The target is a CopG family transcriptional regulator from Eubacteriales.

Target sequence: MANRRGRPSVEDKRNNQYRVLMNDVEDRMLAYCSRLTGLPKSQIFRKGVEAYYQQVLLNEYGKSYGQDYDGHISLKRVVECPHCGAQNGIDCEDYIIDEISYERQMGPEIEHCFDCEDYECVSCGETFHIHGSIHEYPVGAYDSEEIKVEGE

Starting binder sequence: GKKASKAERRKKYKKLYKKFRKRLGKKRFRRLYRAYKKKNSSRKSKGIMSHSIFQAFLRELARLLKEAD

This is the structural model for those sequences.
Amino acid sequence: MANRRGRPSVEDKRNNQYRVLMNDVEDRMLAYCSRLTGLPKSQIFRKGVEAYYQQVLLNEYGKSYGQDYDGHISLKRVVECPHCGAQNGIDCEDYIIDEISYERQMGPEIEHCFDCEDYECVSCGETFHIHGSIHEYPVGAYDSEEIKVEGE
Amino acid sequence: GKKASKAERRKKYKKLYKKFRKRLGKKRFRRLYRAYKKKNSSRKSKGIMSHSIFQAFLRELARLLKEAD
Repeated sequence: MANRRGRPSVEDKRNNQYRVLMNDVEDRMLAYCSRLTGLPKSQIFRKGVEAYYQQVLLNEYGKSYGQDYDGHISLKRVVECPHCGAQNGIDCEDYIIDEISYERQMGPEIEHCFDCEDYECVSCGETFHIHGSIHEYPVGAYDSEEIKVEGE
Repeated sequence: GKKASKAERRKKYKKLYKKFRKRLGKKRFRRLYRAYKKKNSSRKSKGIMSHSIFQAFLRELARLLKEAD
């Protein structure tokens, strides 16, 4: 019986290889992490990539409540893929379908309407729909948003 | 027409937007639109409580490119 128990789906397939030169300090830190956690060194590398990915994503696409471009708020957001749950970064400014100015007591309110019909998840490669609106009032101050993420 | 809803106008301009976005590319379109907004930041709409900045830009872009079709 040549049966491999618990062999997973395509998502566990590791077909990419990289060669990384490390100095003695880096190698000792890797060994320390492996020894303390009980995880193999390859798993330490993977967890490191995941942790740094999350940090980079938040730094580049994390929601901001204050001014960005020309006194307007940032439209960058982190959303979850509806297929696999992985976090993805989107700049909704790239997908604007309308921007509406409303006259209000403290100046104009801006409604940023966006629609990305086929955003490709960085992790699983499946596409999904990101759409909605982000409001600033007054200009440069976050007011509200409605962001819808749908698989189909 | 007078019968066009907000949603119908958005659908019309969505098609126009996709045409210009494909023709100009993402970065150039964004740069032109940001310049338009900066140049027109003090636009006055007498008696009008709201207006679409995006649709106004698409109309102007259509005129500048002579015929969007």

All structures and outcomes described here came from computational predictions, and none was measured in an experiment.

## Mutant 1

R30F+S52T+I53Q was expected to reduce affinity sharply relative to the starting design. Binder R30 had formed salt bridges with target D91, E93 and D94, S52 had hydrogen-bonded to target D98, and I53 had rested against target S101. The mutant could not be placed reliably, so its contacts were unknown. Phenylalanine cannot pair with acidic side chains, which may have contributed.

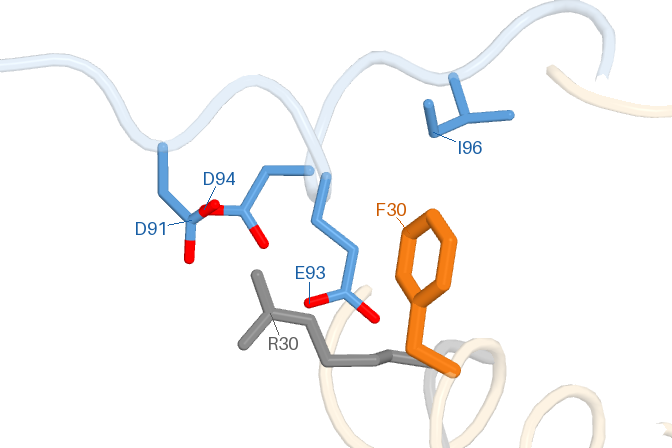
R30F near target D91, E93, D94 and I96, with the mutant overlaid on the earlier pose (old side chain gray, new orange, target residues blue). These views use one predicted model apiece and draw its polar contacts as dashes; a bond that most other predictions lack is treated as absent in the text.

## Mutant 2

M49I+I53R gave a large predicted loss, again without a dependable binding geometry. Binder M49 and I53 had made backbone hydrogen bonds with target E103 and E99, respectively. Such bonds do not require a particular side chain, but a branched residue at 49 or a long, charged one at 53 may have disturbed the alignment of the chains.

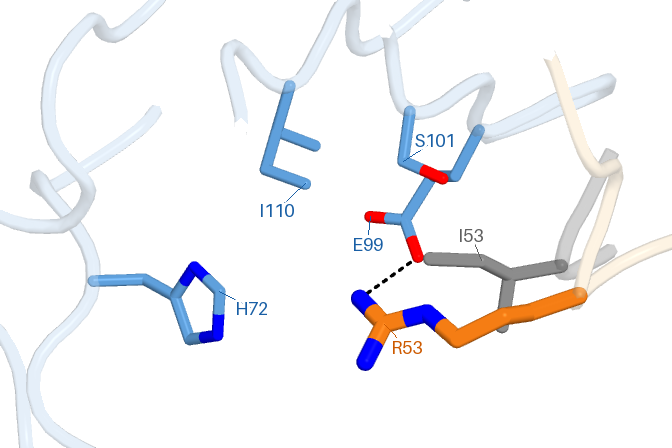
I53R with target H72, E99, S101 and I110.

## Mutant 3

R30Q+Q55N was expected to hurt, and its placement was uncertain. Glutamine removed the charge that binder R30 had presented to the target's acidic cluster. Asparagine was perhaps too short to keep the hydrogen bond from binder Q55 to target D98.

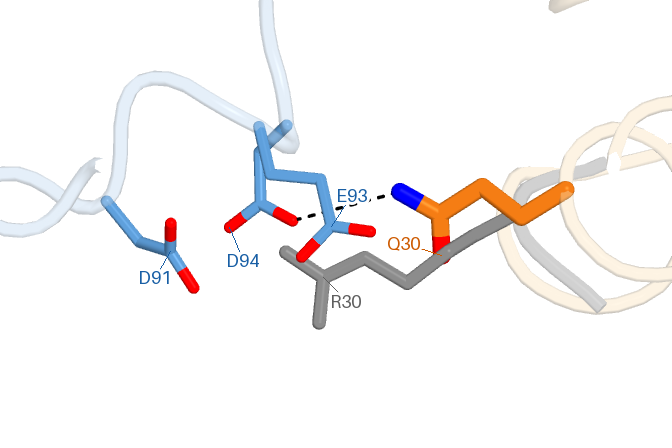
R30Q with target D91, E93 and D94.

## Mutant 4

Y17F+R34F+F54L was predicted to diminish binding greatly and yielded no trustworthy complex. The changes removed the binder hydroxyl available to bond with the backbone of target D94, the charge paired with target E93, and the ring lying along target I96 through E99. Any of these could have mattered.

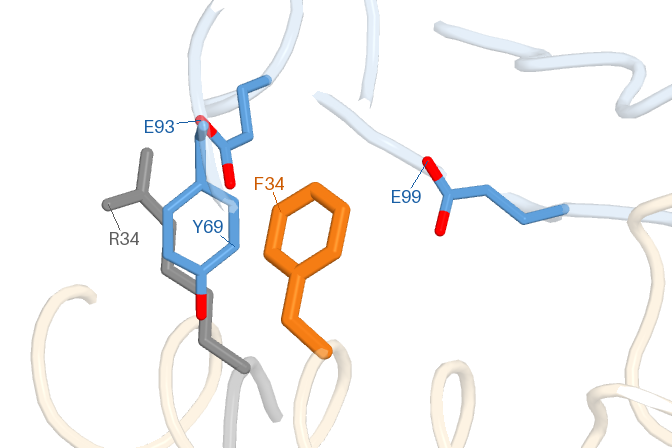
R34F near target Y69, E93 and E99, with the mutant overlaid on the earlier pose.

## Mutant 5

For I53T+F54E, the predicted loss was large and the binding mode unresolved. Both changes replaced hydrophobic side chains at the start of the binder's third helix. Glutamate at 54 also put a negative charge where it would probably face target D98 and E99. The starting design remained the running best.

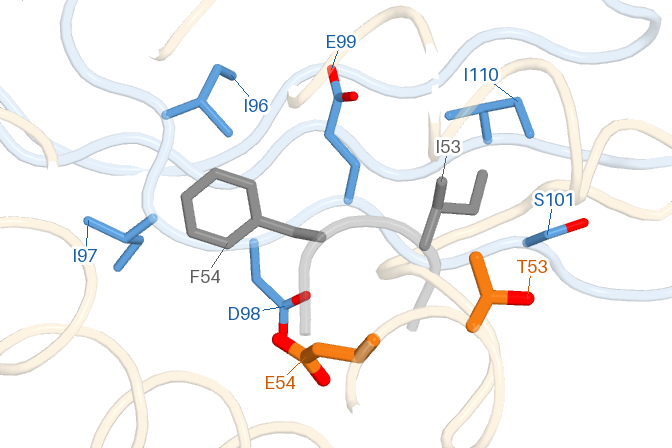
I53T and F54E near target I96 through E99, S101 and I110, with the mutant overlaid on the earlier pose.

## Mutant 6

Y33R+K44R was expected to enhance affinity and became the running best. In the binder's second helix, Y33 had hydrogen-bonded to target E99, whereas R33 formed salt bridges with both E93 and E99. In the binder's loop, K44 had lacked a stable contact, whereas R44 paired with target E103. Both arginines plausibly suited this acidic surface, although their contributions were not separated.

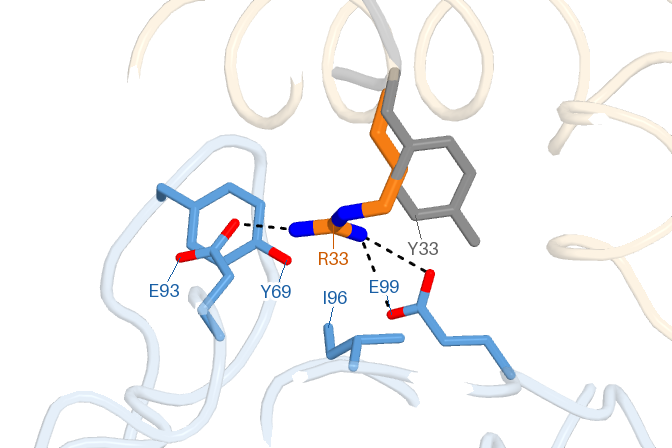
Y33R with target Y69, E93, I96 and E99.

## Mutant 7

R30K+S52D was expected to hurt severely, and no reliable pose emerged. Lysine kept the charge at binder position 30 but lacked the broad guanidinium group that had bridged target D91 and D94. Aspartate at 52 replaced a hydrogen-bond partner of target D98 with a like charge, making repulsion another possible cause.

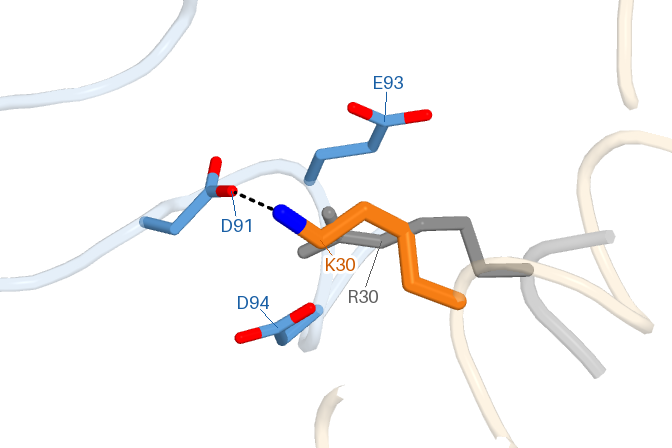
R30K with target D91, E93 and D94.

## Mutant 8

R10M+S41L was predicted to boost binding, and both changes were carried forward. Binder S41 had made no lasting contact, but L41 settled against target P108 and I110 and formed a backbone hydrogen bond to target S101. Neighboring binder residues S42 and R43 gained hydrogen bonds to target E103. M10 gave up the salt bridge to target D98 without replacing it, so hydrophobic anchoring of the loop seemed the likelier source of the gain.

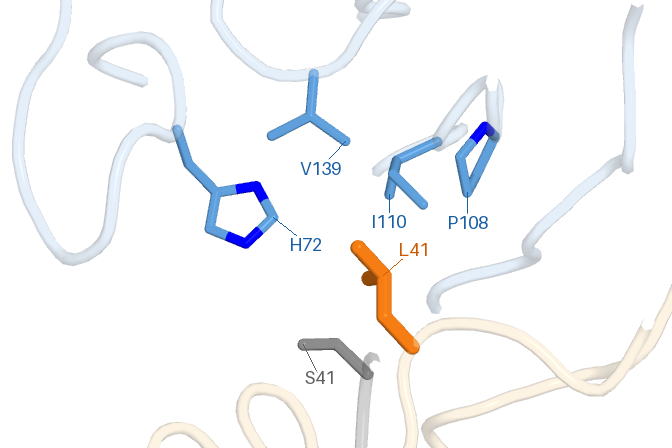
S41L with target H72, P108, I110 and V139.

## Mutant 9

R44K+M49Y left predicted binding essentially unchanged and was not kept. Binder Y49 preserved methionine's backbone bonding and packing with target E103. K44 still touched E103 but lost arginine's salt bridge and its hydrogen bonds to target E103 and R104. The contacts did not explain why these losses cost so little.

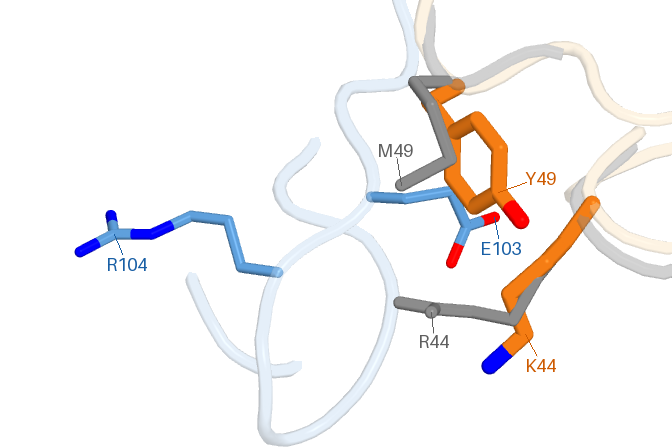
M49Y and R44K with target E103 and R104.

## Mutant 10

R34M+R44Q produced a large predicted loss. Binder R34 had lain against target Y69 and formed a salt bridge with E93, while M34 merely touched E93. Q44 only grazed target E103, which R44 had engaged closely. Removing positive charge at two separate acidic sites probably outweighed a new salt bridge between binder K37 and target E93.

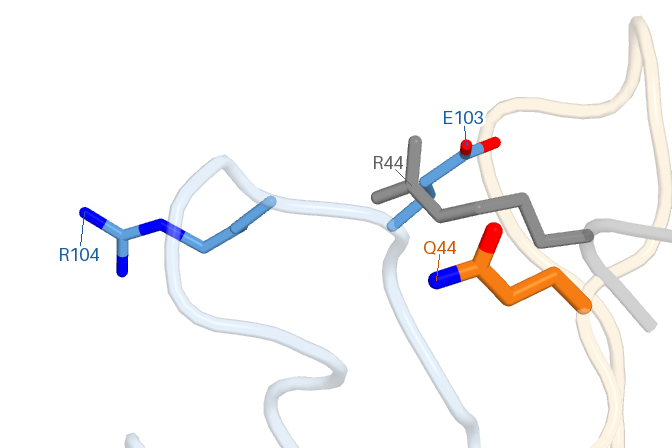
R44Q with target E103 and R104.

## Mutant 11

A4L+L41R+R44Q was expected to reduce affinity. Binder R41 left the hydrophobic patch at target P108 and I110 and hydrogen-bonded instead to target H72 and the D70 backbone. Q44 made no stable contact, and binder S42 and R43 lost their bonds to target E103, suggesting that the loop had come loose. Binder position 4 stayed out of the interface.

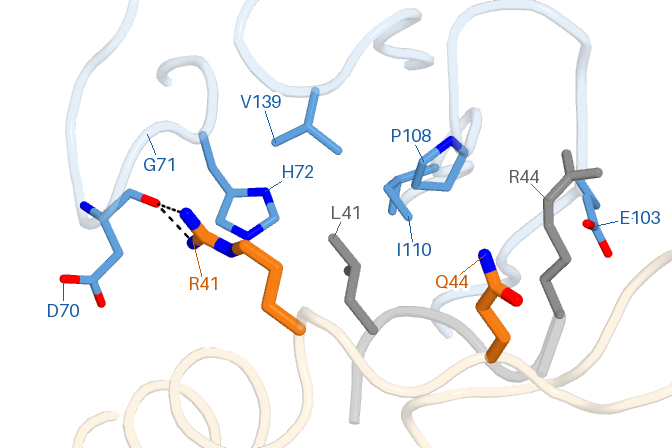
L41R and R44Q with target D70, G71, H72, E103, P108, I110 and V139.

## Mutant 12

L41T+F54K was predicted to diminish binding substantially, and the binder shifted on the target. Binder T41 lost leucine's contacts with target S101, P108 and I110. K54 formed a salt bridge with target D98 but gave up the ring's packing along target I96 through E99. An extra charge pair apparently could not replace these hydrophobic anchors.

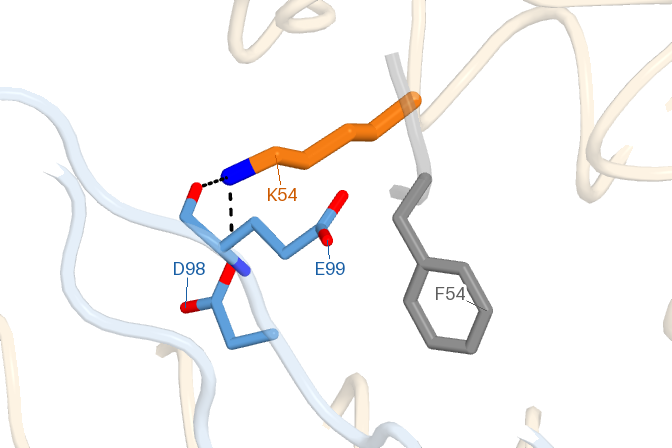
F54K with target D98 and E99, with the previous binder overlaid on the new pose.

## Mutant 13

Y13N+Y17R+L64R was expected to help and replaced mutant 8 as the running best. In the binder's first helix, Y13 had lacked a steady partner, whereas N13 hydrogen-bonded to the backbone of target I97. Y17 had leaned on I97, while R17 lay against target Y95 and bonded to its backbone. Binder R9 also gained a salt bridge with target D98, and M10 reached target C113. Since R64 made no stable contact, a closer fit of the first helix was the more plausible explanation.

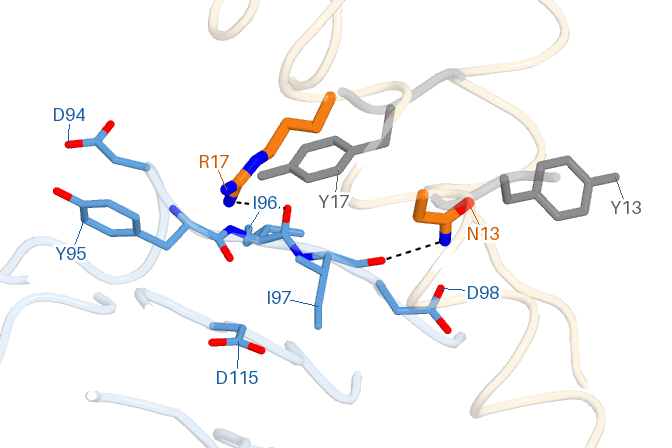
Y13N and Y17R with target D94 through D98 and D115.

## Mutant 14

K39R+N40W+H51V was predicted to be neutral and was not adopted. Binder V51 kept histidine's backbone bonding to target S101, suggesting some freedom in this side chain, and position 39 remained without a partner. Binder W40 newly touched S101, but L41 lost its bond to that residue and its contact with target H72, so the effects may have canceled.

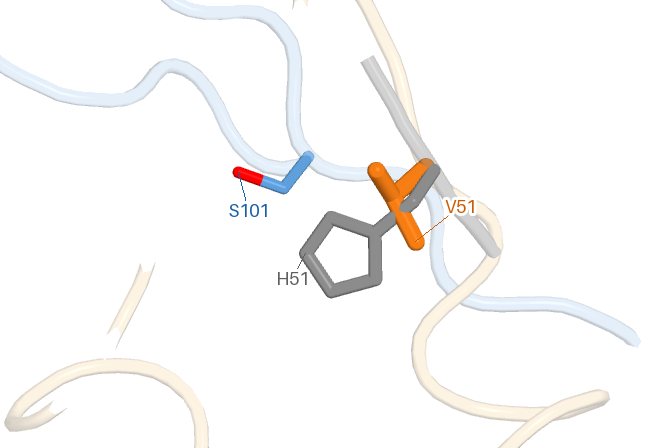
H51V with target S101.

## Mutant 15

R30Q+L41K was expected to hurt considerably. Binder R30, which in the running best simply rested against target E93, became a glutamine bonded to target D94 and the E93 backbone. K41 traded leucine's packing with target H72, P108 and I110 for a hydrogen bond to the D70 backbone. Binder K26 also lost its salt bridge with target D94. As in mutants 11 and 12, a predicted loss accompanied a polar residue at 41, though never as the only change.

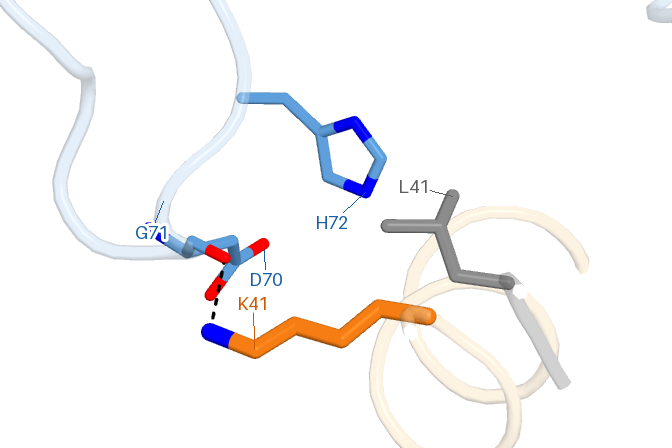
L41K with target D70, G71 and H72, with the previous binder overlaid on the new pose.

## Mutant 16

K37M+S50P made no clear difference to predicted affinity and was not retained. Binder M37 kept lysine's packing against target H72 and E99 but lost the E99 salt bridge and the hydrogen bond to Y69. Binder P50 exchanged serine's contact with target Y102 for a backbone bond to S101. New packing by binder R33, M49 and H51 may have offset these losses and a weaker hold by L41.

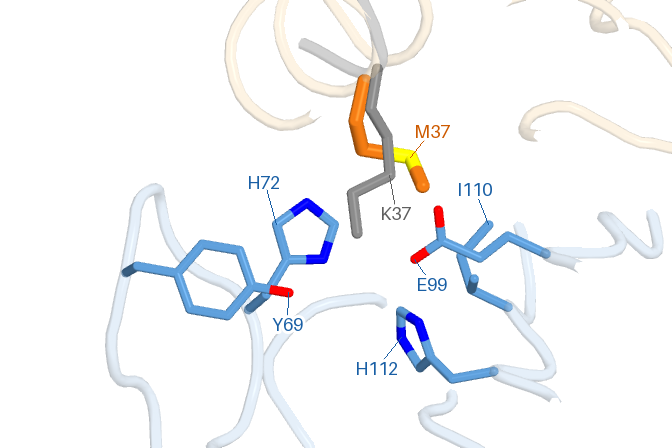
K37M with target Y69, H72, E99, I110 and H112.

## Final design and target preferences

The best design overall was mutant 13, which carried R10M+Y13N+Y17R+Y33R+S41L+K44R+L64R. It had a confidently modelled interface and a large predicted gain over the starting design.

Final binder sequence: GKKASKAERMKKNKKLRKKFRKRLGKKRFRRLRRAYKKKNLSRRSKGIMSHSIFQAFLRELARRLKEAD

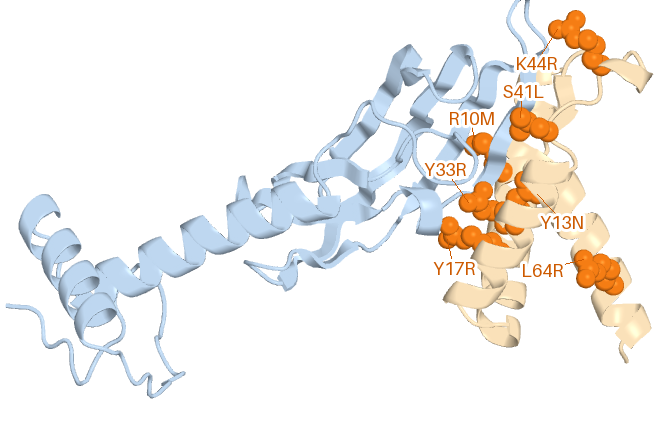
The final complex, with the target pale blue, the binder pale orange and side chains that differ from the start shown as orange spheres.

Because every mutant combined changes, preferences at single positions remained inferences. The predictions favored a positively charged binder that paired its backbone with the target's strand, using binder residues 49, 51, 53 and 54 against target E99, S101 and E103. They favored hydrophobic anchors beside that pairing: F54 along target I96 through E99, I53 against S101, and L41 on H72, P108 and I110.

Around this core, the predictions favored arginine at binder positions 30, 33 and 34 near target E93 and E99, and a basic residue at 44 facing target E103. In the first helix, they favored N13 and R17 as hydrogen-bond donors to the target backbone. Binder positions 37, 39, 40 and 49 through 51 tolerated some substitutions, although isoleucine at 49 appeared in a mutant with a large predicted loss.

The predictions argued against polar or charged replacements at binder positions 41, 53 and 54, and against acidic side chains near target D98. They also disfavored replacing R30 or R34, or putting neutral glutamine at 44.